The starting design is a 67-residue minibinder that lays two helices across the strands and neighbouring loops of its target, a pyridoxamine 5'-phosphate oxidase family protein. Nothing here is measured: structures and binding outcomes alike are computational predictions.

Target sequence: MLTDPRGLRELTADEALRRLGGVPVGRIVFTSNALPTIRPVNHRLVDGAVVLRCHGGAAVLGAVGQVVAYEADEIDLASRLAWSVIATGIAGEVSDPDELAQLERLVEPWLAHDMTHTIRIRPQLVTGFEVIAADQPTDARHPPPMGESMLAQPG

Starting binder: GKEEAIEKIDALFQMRIAVSIEWAQRFMEELEKGNYEFAEFFLEIGPRQSKKIMELILKEYEEYLKQ

The predicted pose of the binder on its target:
Amino acid sequence: MLTDPRGLRELTADEALRRLGGVPVGRIVFTSNALPTIRPVNHRLVDGAVVLRCHGGAAVLGAVGQVVAYEADEIDLASRLAWSVIATGIAGEVSDPDELAQLERLVEPWLAHDMTHTIRIRPQLVTGFEVIAADQPTDARHPPPMGESMLAQPG
Amino acid sequence: GKEEAIEKIDALFQMRIAVSIEWAQRFMEELEKGNYEFAEFFLEIGPRQSKKIMELILKEYEEYLKQ
């Protein structure tokens, strides 16, 4: 049986975007030749939009003009916390030379040598969830060292 | 127009399928590593995120009907 989802919290759109902007890698999800396609890419969050680069022959260029999903997640092994977010919107290619030059310096490409195209996703919907750390009992039933309540309650 | 709305709705359905495949892959990856808590996380969020995409599809359908 799956774990109780009570430990999941839905992120606000703003929280989800901040999480997405705080990691350098995500996955663009789109359709190519009527088939779902998923590609890991480097990205940056710029003015609320997801910006990524790809090479001229990349399958990701097929996403331009489509509604796409961009997913990012992070797992913190030490705390056992995790989150996942999706930004959903239309992918477009950035063509303005001044904007392109600025954005290209901000986005670290997955394969730097041949990253010549810039794609921007302006989210129509941003959704996300995170796992909240397991509760630690904080009530009097968990005594301090030499706790009086545990010594006073014999089983 | 209507053709554009229909294309967007179709794309959203296809995207929902693609996202479900991604979460199944992430689940299997973590399961094979023995990271059961993380595998369960991906299994739990898949349906929740799919529901959010369906809500967007319904919104686009409402816009389609207005045309």

On binder helix 1, M15 rests against target V68, A69 and T88, while E22 and R26 form salt bridges with target R27 and D73, respectively. On helix 2, F41 nestles among target L8, A82, W83, S84 and V131. Each variant mutates the current lead, the best binder so far, which is initially this design.

The first variant is Q14D+E44N+Q49T. Binder Q14 and E44 only graze the target, whereas Q49 hydrogen-bonds to target T127. It would seem that these mutations leave predicted affinity lower. No reliable pose emerges; threonine may be too short to keep the hydrogen bonds, but its effect is not isolated.

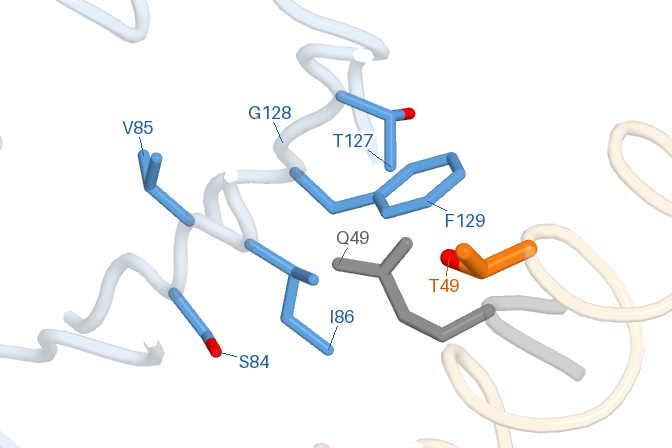
Q49T near target I86, T127 and F129, with the old side chain gray, the new one orange and target residues blue. Here and below, any dashes link polar atoms that lie close in one sampled model; the text goes by what most predictions agree on, which may be fewer bonds.

A18Y+F41Y+R48M changes an alanine beside target P36, the enclosed phenylalanine, and an arginine against target L8 and F129. After these mutations, the binder is expected to bind far more loosely. Its placement is uncertain, though either tyrosine could crowd its site.

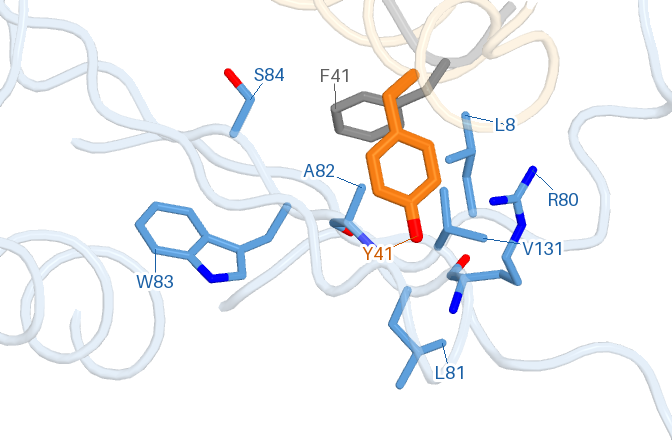
F41Y, overlaid on the earlier pose, among target L8, A82, W83 and V131.

R26W+E37K+R48F replaces the salt-bridge partners of target D73 and R80, along with the arginine beside target F129. In this variant, the modelled interaction is greatly weakened, with no dependable pose. Removing both charge pairs and putting lysine near an arginine is a plausible cause.

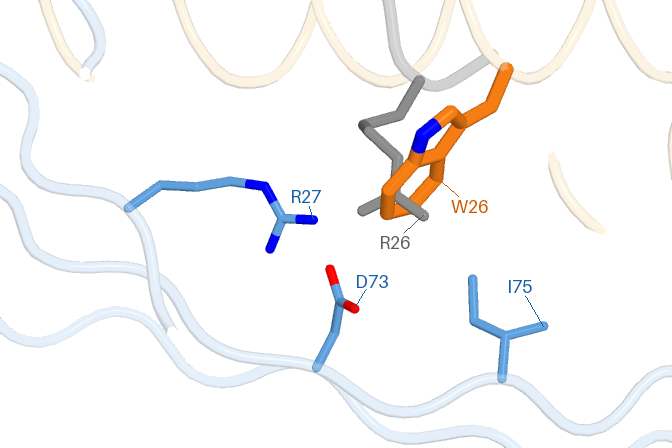
R26W beside target R27, D73 and I75.

Next comes E22K+E29R+I45R. Binder E22 pairs with target R27, E29 brushes that same arginine, and I45 lightly meets target L8, S84 and F129. The mutations appear to leave computed affinity much lower. The geometry is unresolved, but added positive charge around target R27 would probably be repelled.

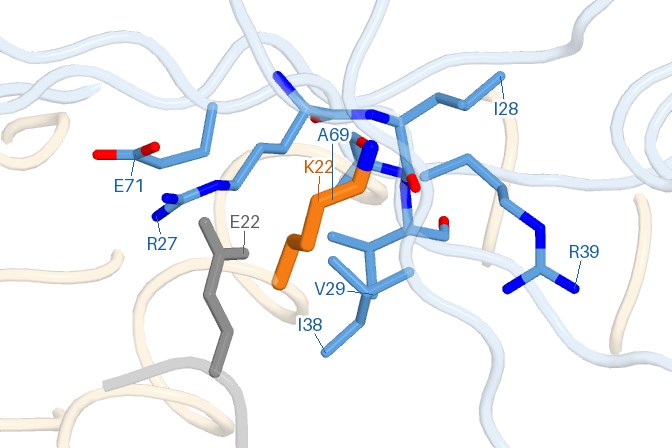
E22K, overlaid on the earlier pose, near target R27, I38 and E71.

I17P+A18Y+F38D alters a residue with no lasting contact, the alanine by target P36, and a ring against target I75, D76 and L77. Afterwards, the binder is predicted to hold far more loosely, and it has no trustworthy placement. Proline may disrupt helix 1, and aspartate gives up a hydrophobic surface.

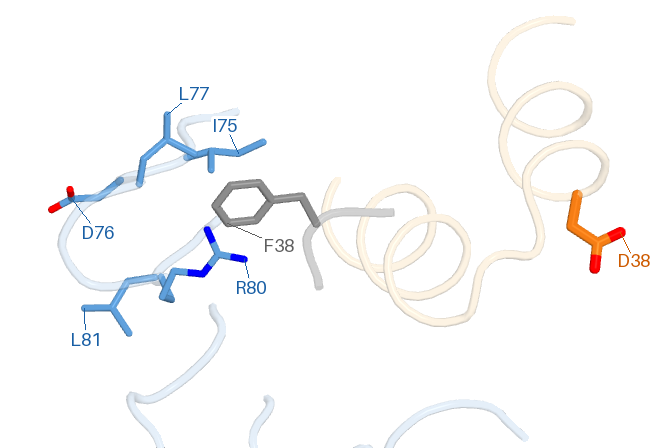
F38D, overlaid on the earlier pose, beside target I75, D76 and L77.

Q25F replaces a glutamine that just reaches target I38. In this variant, the predicted interaction is roughly preserved, and the mutation is not kept. The ring finds no steady partner, which may explain why it adds nothing here.

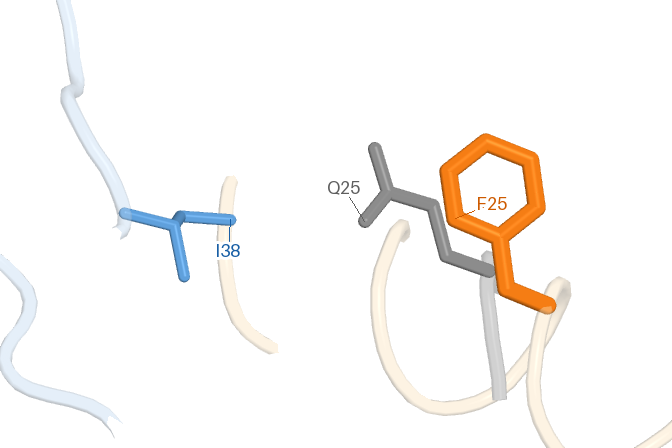
Q25F near target I38.

L12R+I17V+F38W changes a leucine on target V67, the uninvolved isoleucine, and the ring by target I75 and L77. This combination would seem to lower predicted affinity. Without a reliable pose, the effects of added charge and added bulk cannot be told apart.

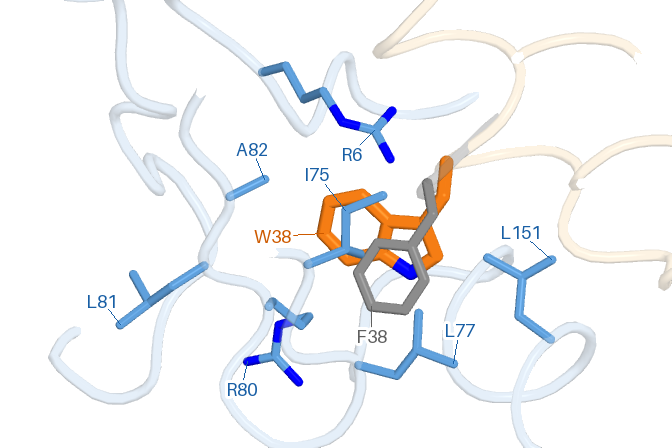
F38W near target I75, L77, R80 and A82.

A18L+E22Y+Q25F alters successive turns of helix 1, where A18 meets target P36, E22 lies near both target R27 and E71, and Q25 skims target I38. After these mutations, the binder is expected to bind far tighter, and it becomes the current lead. Binder L18 reaches target V29, F30, V67 and V68. Binder Y22 lies against target R27, V29 and I38 and hydrogen-bonds to target E71, while F25 meets target R27 and I38. Together they probably bury a continuous nonpolar strip, and tyrosine offers a hydrogen bond where two acids previously faced each other. No single mutation can claim the gain.

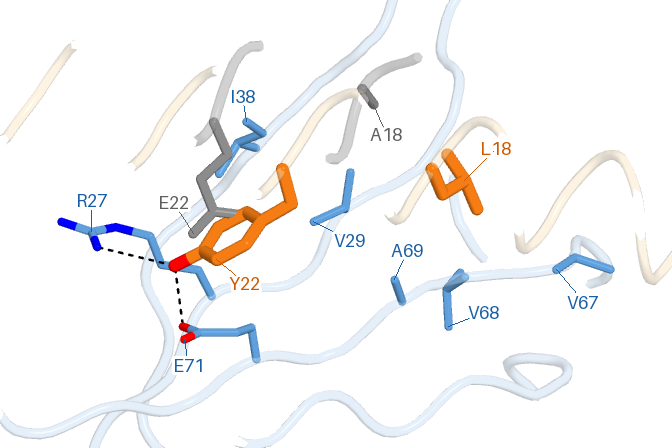
E22Y and A18L against target R27, V29, I38, V67 and E71.

E29D shortens a glutamate that now forms a salt bridge with target R27. In this variant, the modelled interaction is weakened. Aspartate makes no steady contact, suggesting that the charge helps only if the side chain has enough reach.

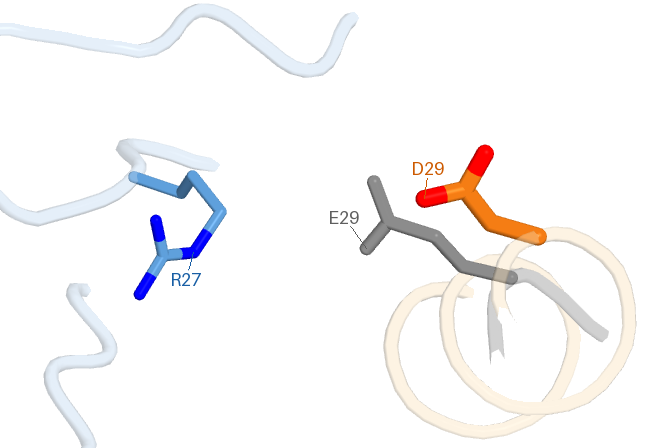
E29D beside target R27.

Y22K replaces the tyrosine among target R27, V29, I38 and E71. It would seem to leave predicted affinity far lower, with no settled pose. Lysine could in principle pair with target E71, but losing the ring and approaching target R27 with a like charge probably cost more.

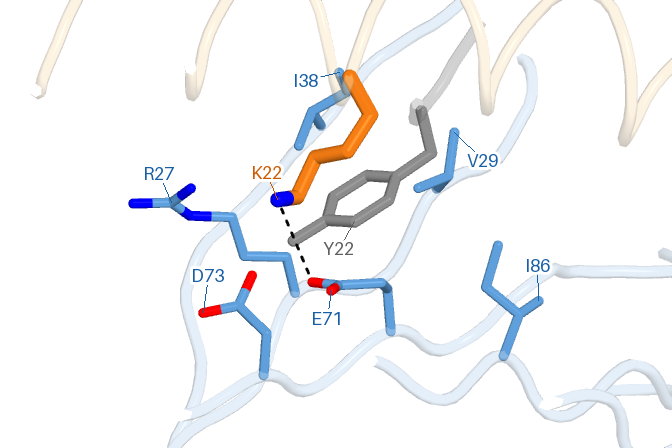
Y22K near target R27, V29, I38 and E71.

Q14R+F38W+E44D changes a glutamine on target V67, the ring among target I75, L77, R80 and A82, and a glutamate by target L2. After these mutations, computed binding is much looser. Binder R14 only grazes target V67, W38 loses target A82, and D44 meets target L8 instead. Several small misfits may be adding up.

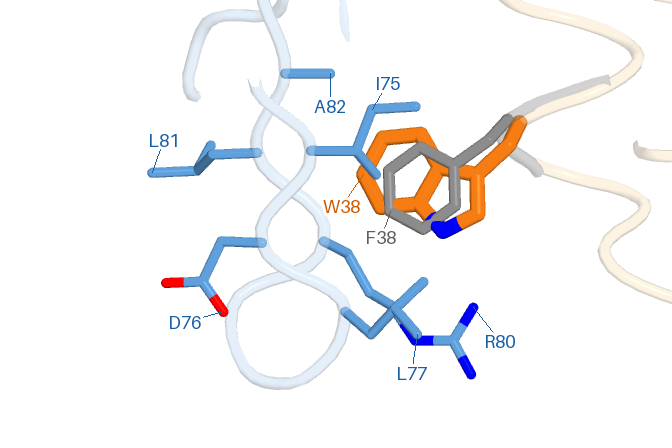
F38W among target I75, L77, R80 and A82.

F25A removes the ring touching target R27 and I38. In this variant, the predicted interaction is weakened. Alanine scarcely reaches target I38, so the ring apparently contributes in its present surroundings.

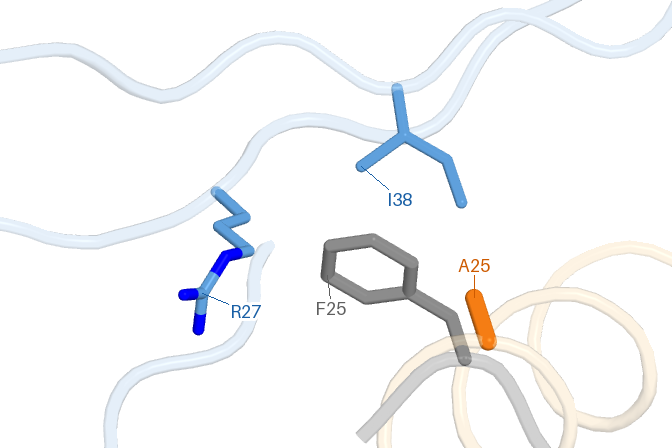
F25A beside target R27 and I38.

V19A+F25Q+I45T changes a valine on target I86, that same ring, and an isoleucine against target L8 and F129. The mutations seem to leave modelled affinity much lower. No clear pose results, but each reduces hydrophobic surface, a likely shared cost.

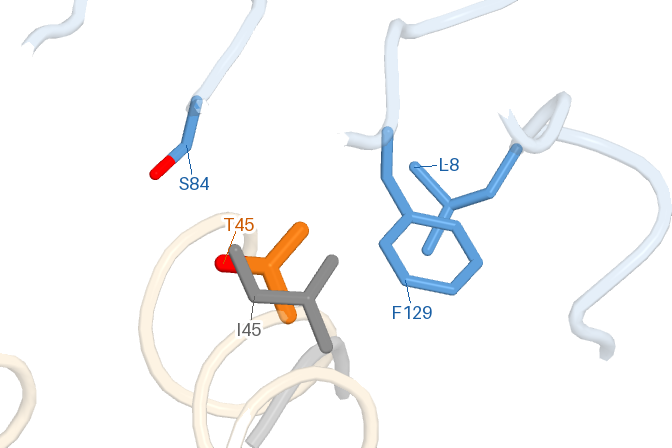
I45T near target L8, S84 and F129.

F25Q alone restores the original glutamine beside target R27 and I38. After this reversal, the binder is predicted to bind far more loosely. Glutamine keeps contact with target I38 but loses R27. Recall that Q25F made little difference in the starting design: the value of phenylalanine seems to depend on binder L18, Y22 or both. A mutation that looks neutral alone can matter once its neighbours change.

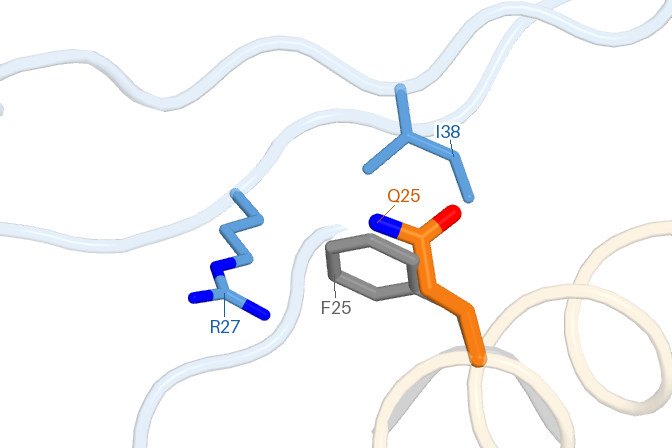
F25Q beside target R27 and I38.

A11D replaces an alanine in glancing contact with target V67. In this variant, the computed interaction is strengthened, and D11 joins the current lead. Aspartate sits more fully against target V67, although contact between an acid and a valine does little to explain the gain.

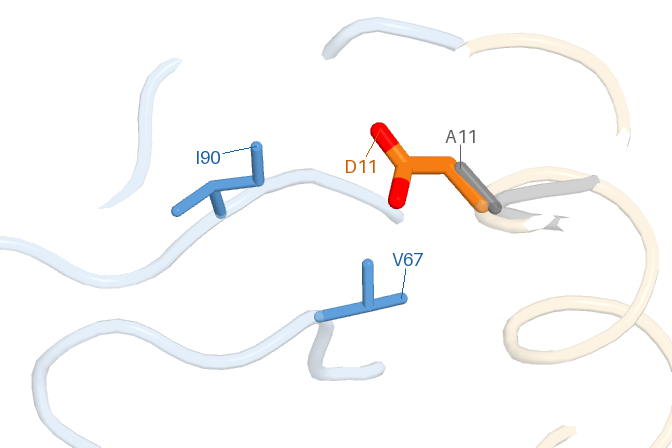
A11D near target V67 and I90.

V19T swaps a methyl for a hydroxyl on the residue touching target I86. It would seem to leave predicted affinity higher, and it too is carried forward. Threonine keeps that contact, and binder R26 gains a salt bridge with target E71. That bridge also appears in weaker variants, so the contacts leave the reason open.

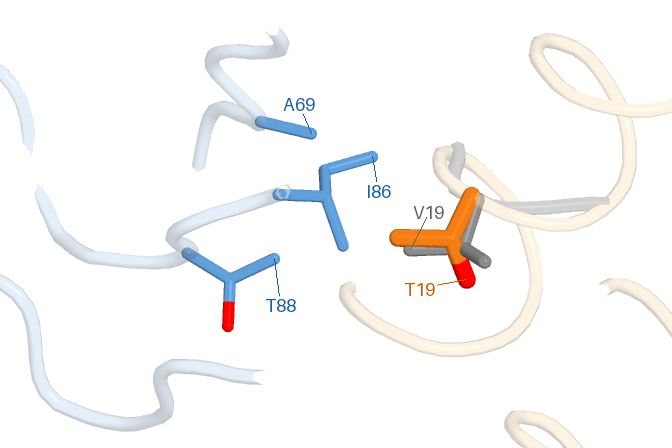
V19T near target A69, I86 and T88.

M15Y+F41W+F42N changes the methionine now on target T88 and Q124, the ring surrounded by target L8, W83, F129 and their neighbours, and the ring on target I75. After these mutations, the binder is expected to bind much more loosely. Its position is unclear; the larger aromatics may not fit, and asparagine may sacrifice a nonpolar contact.

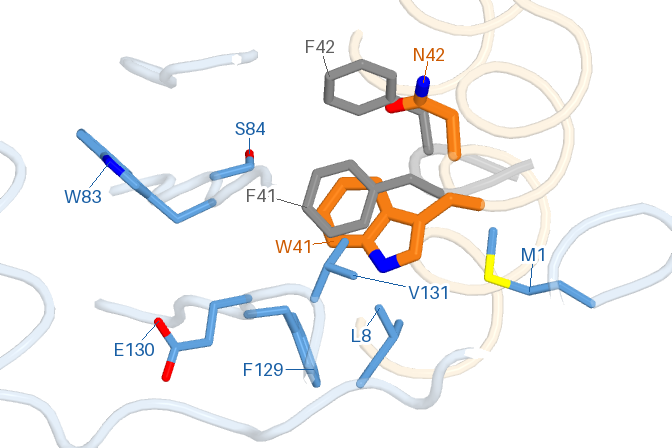
F41W and F42N, overlaid on the earlier pose, with target L8, W83, F129 and V131.

W23Y replaces the tryptophan lying against target E71 and I86. In this variant, the modelled interaction is weakened. Tyrosine retains target I86 and hydrogen-bonds to target S84, but loses E71. The new bond apparently does not repay the loss of the broader ring.

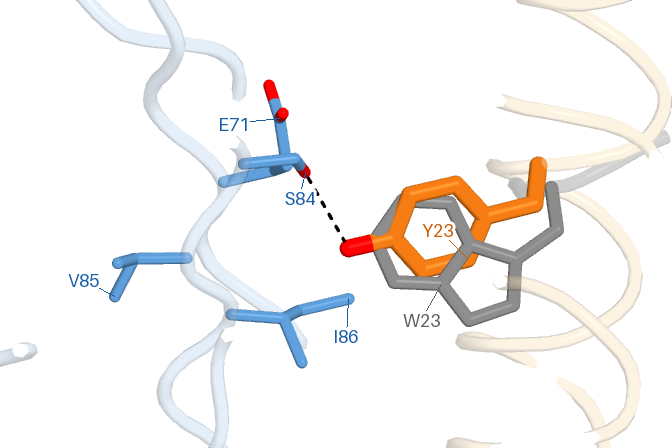
W23Y near target E71, S84 and I86.

The best design overall carries A11D+A18L+V19T+E22Y+Q25F. It is predicted to bind far better than the start, and its interface is modelled with confidence.

Final binder: GKEEAIEKIDDLFQMRILTSIYWAFRFMEELEKGNYEFAEFFLEIGPRQSKKIMELILKEYEEYLKQ

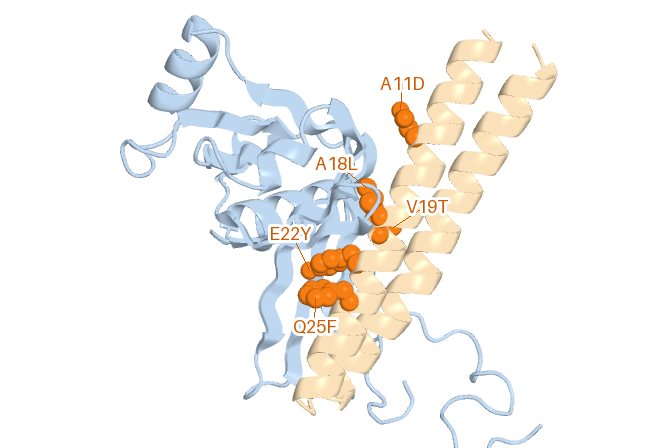
The final complex, with the target pale blue, the binder pale orange and side chains that differ from the start as orange spheres.

For this target, the predictions favor a hydrophobic and aromatic face on binder helix 1: leucine at 18 against target V29 and V67, tyrosine at 22 bonding to target E71, tryptophan at 23 over target I86, and phenylalanine at 25 on target I38. Around that face, they prefer aspartate at 11, threonine at 19, and a glutamate at 29 long enough to reach target R27.

On binder helix 2, they favor keeping F38 and F42 by target I75, F41 and I45 by target F129, E37 paired with target R80, and Q49 bonded to target T127, though these positions are tested only in combination. They disfavor adding positive charge near target R27, shrinking the rings at binder 23 and 25 and, less certainly, enlarging those at 38 and 41.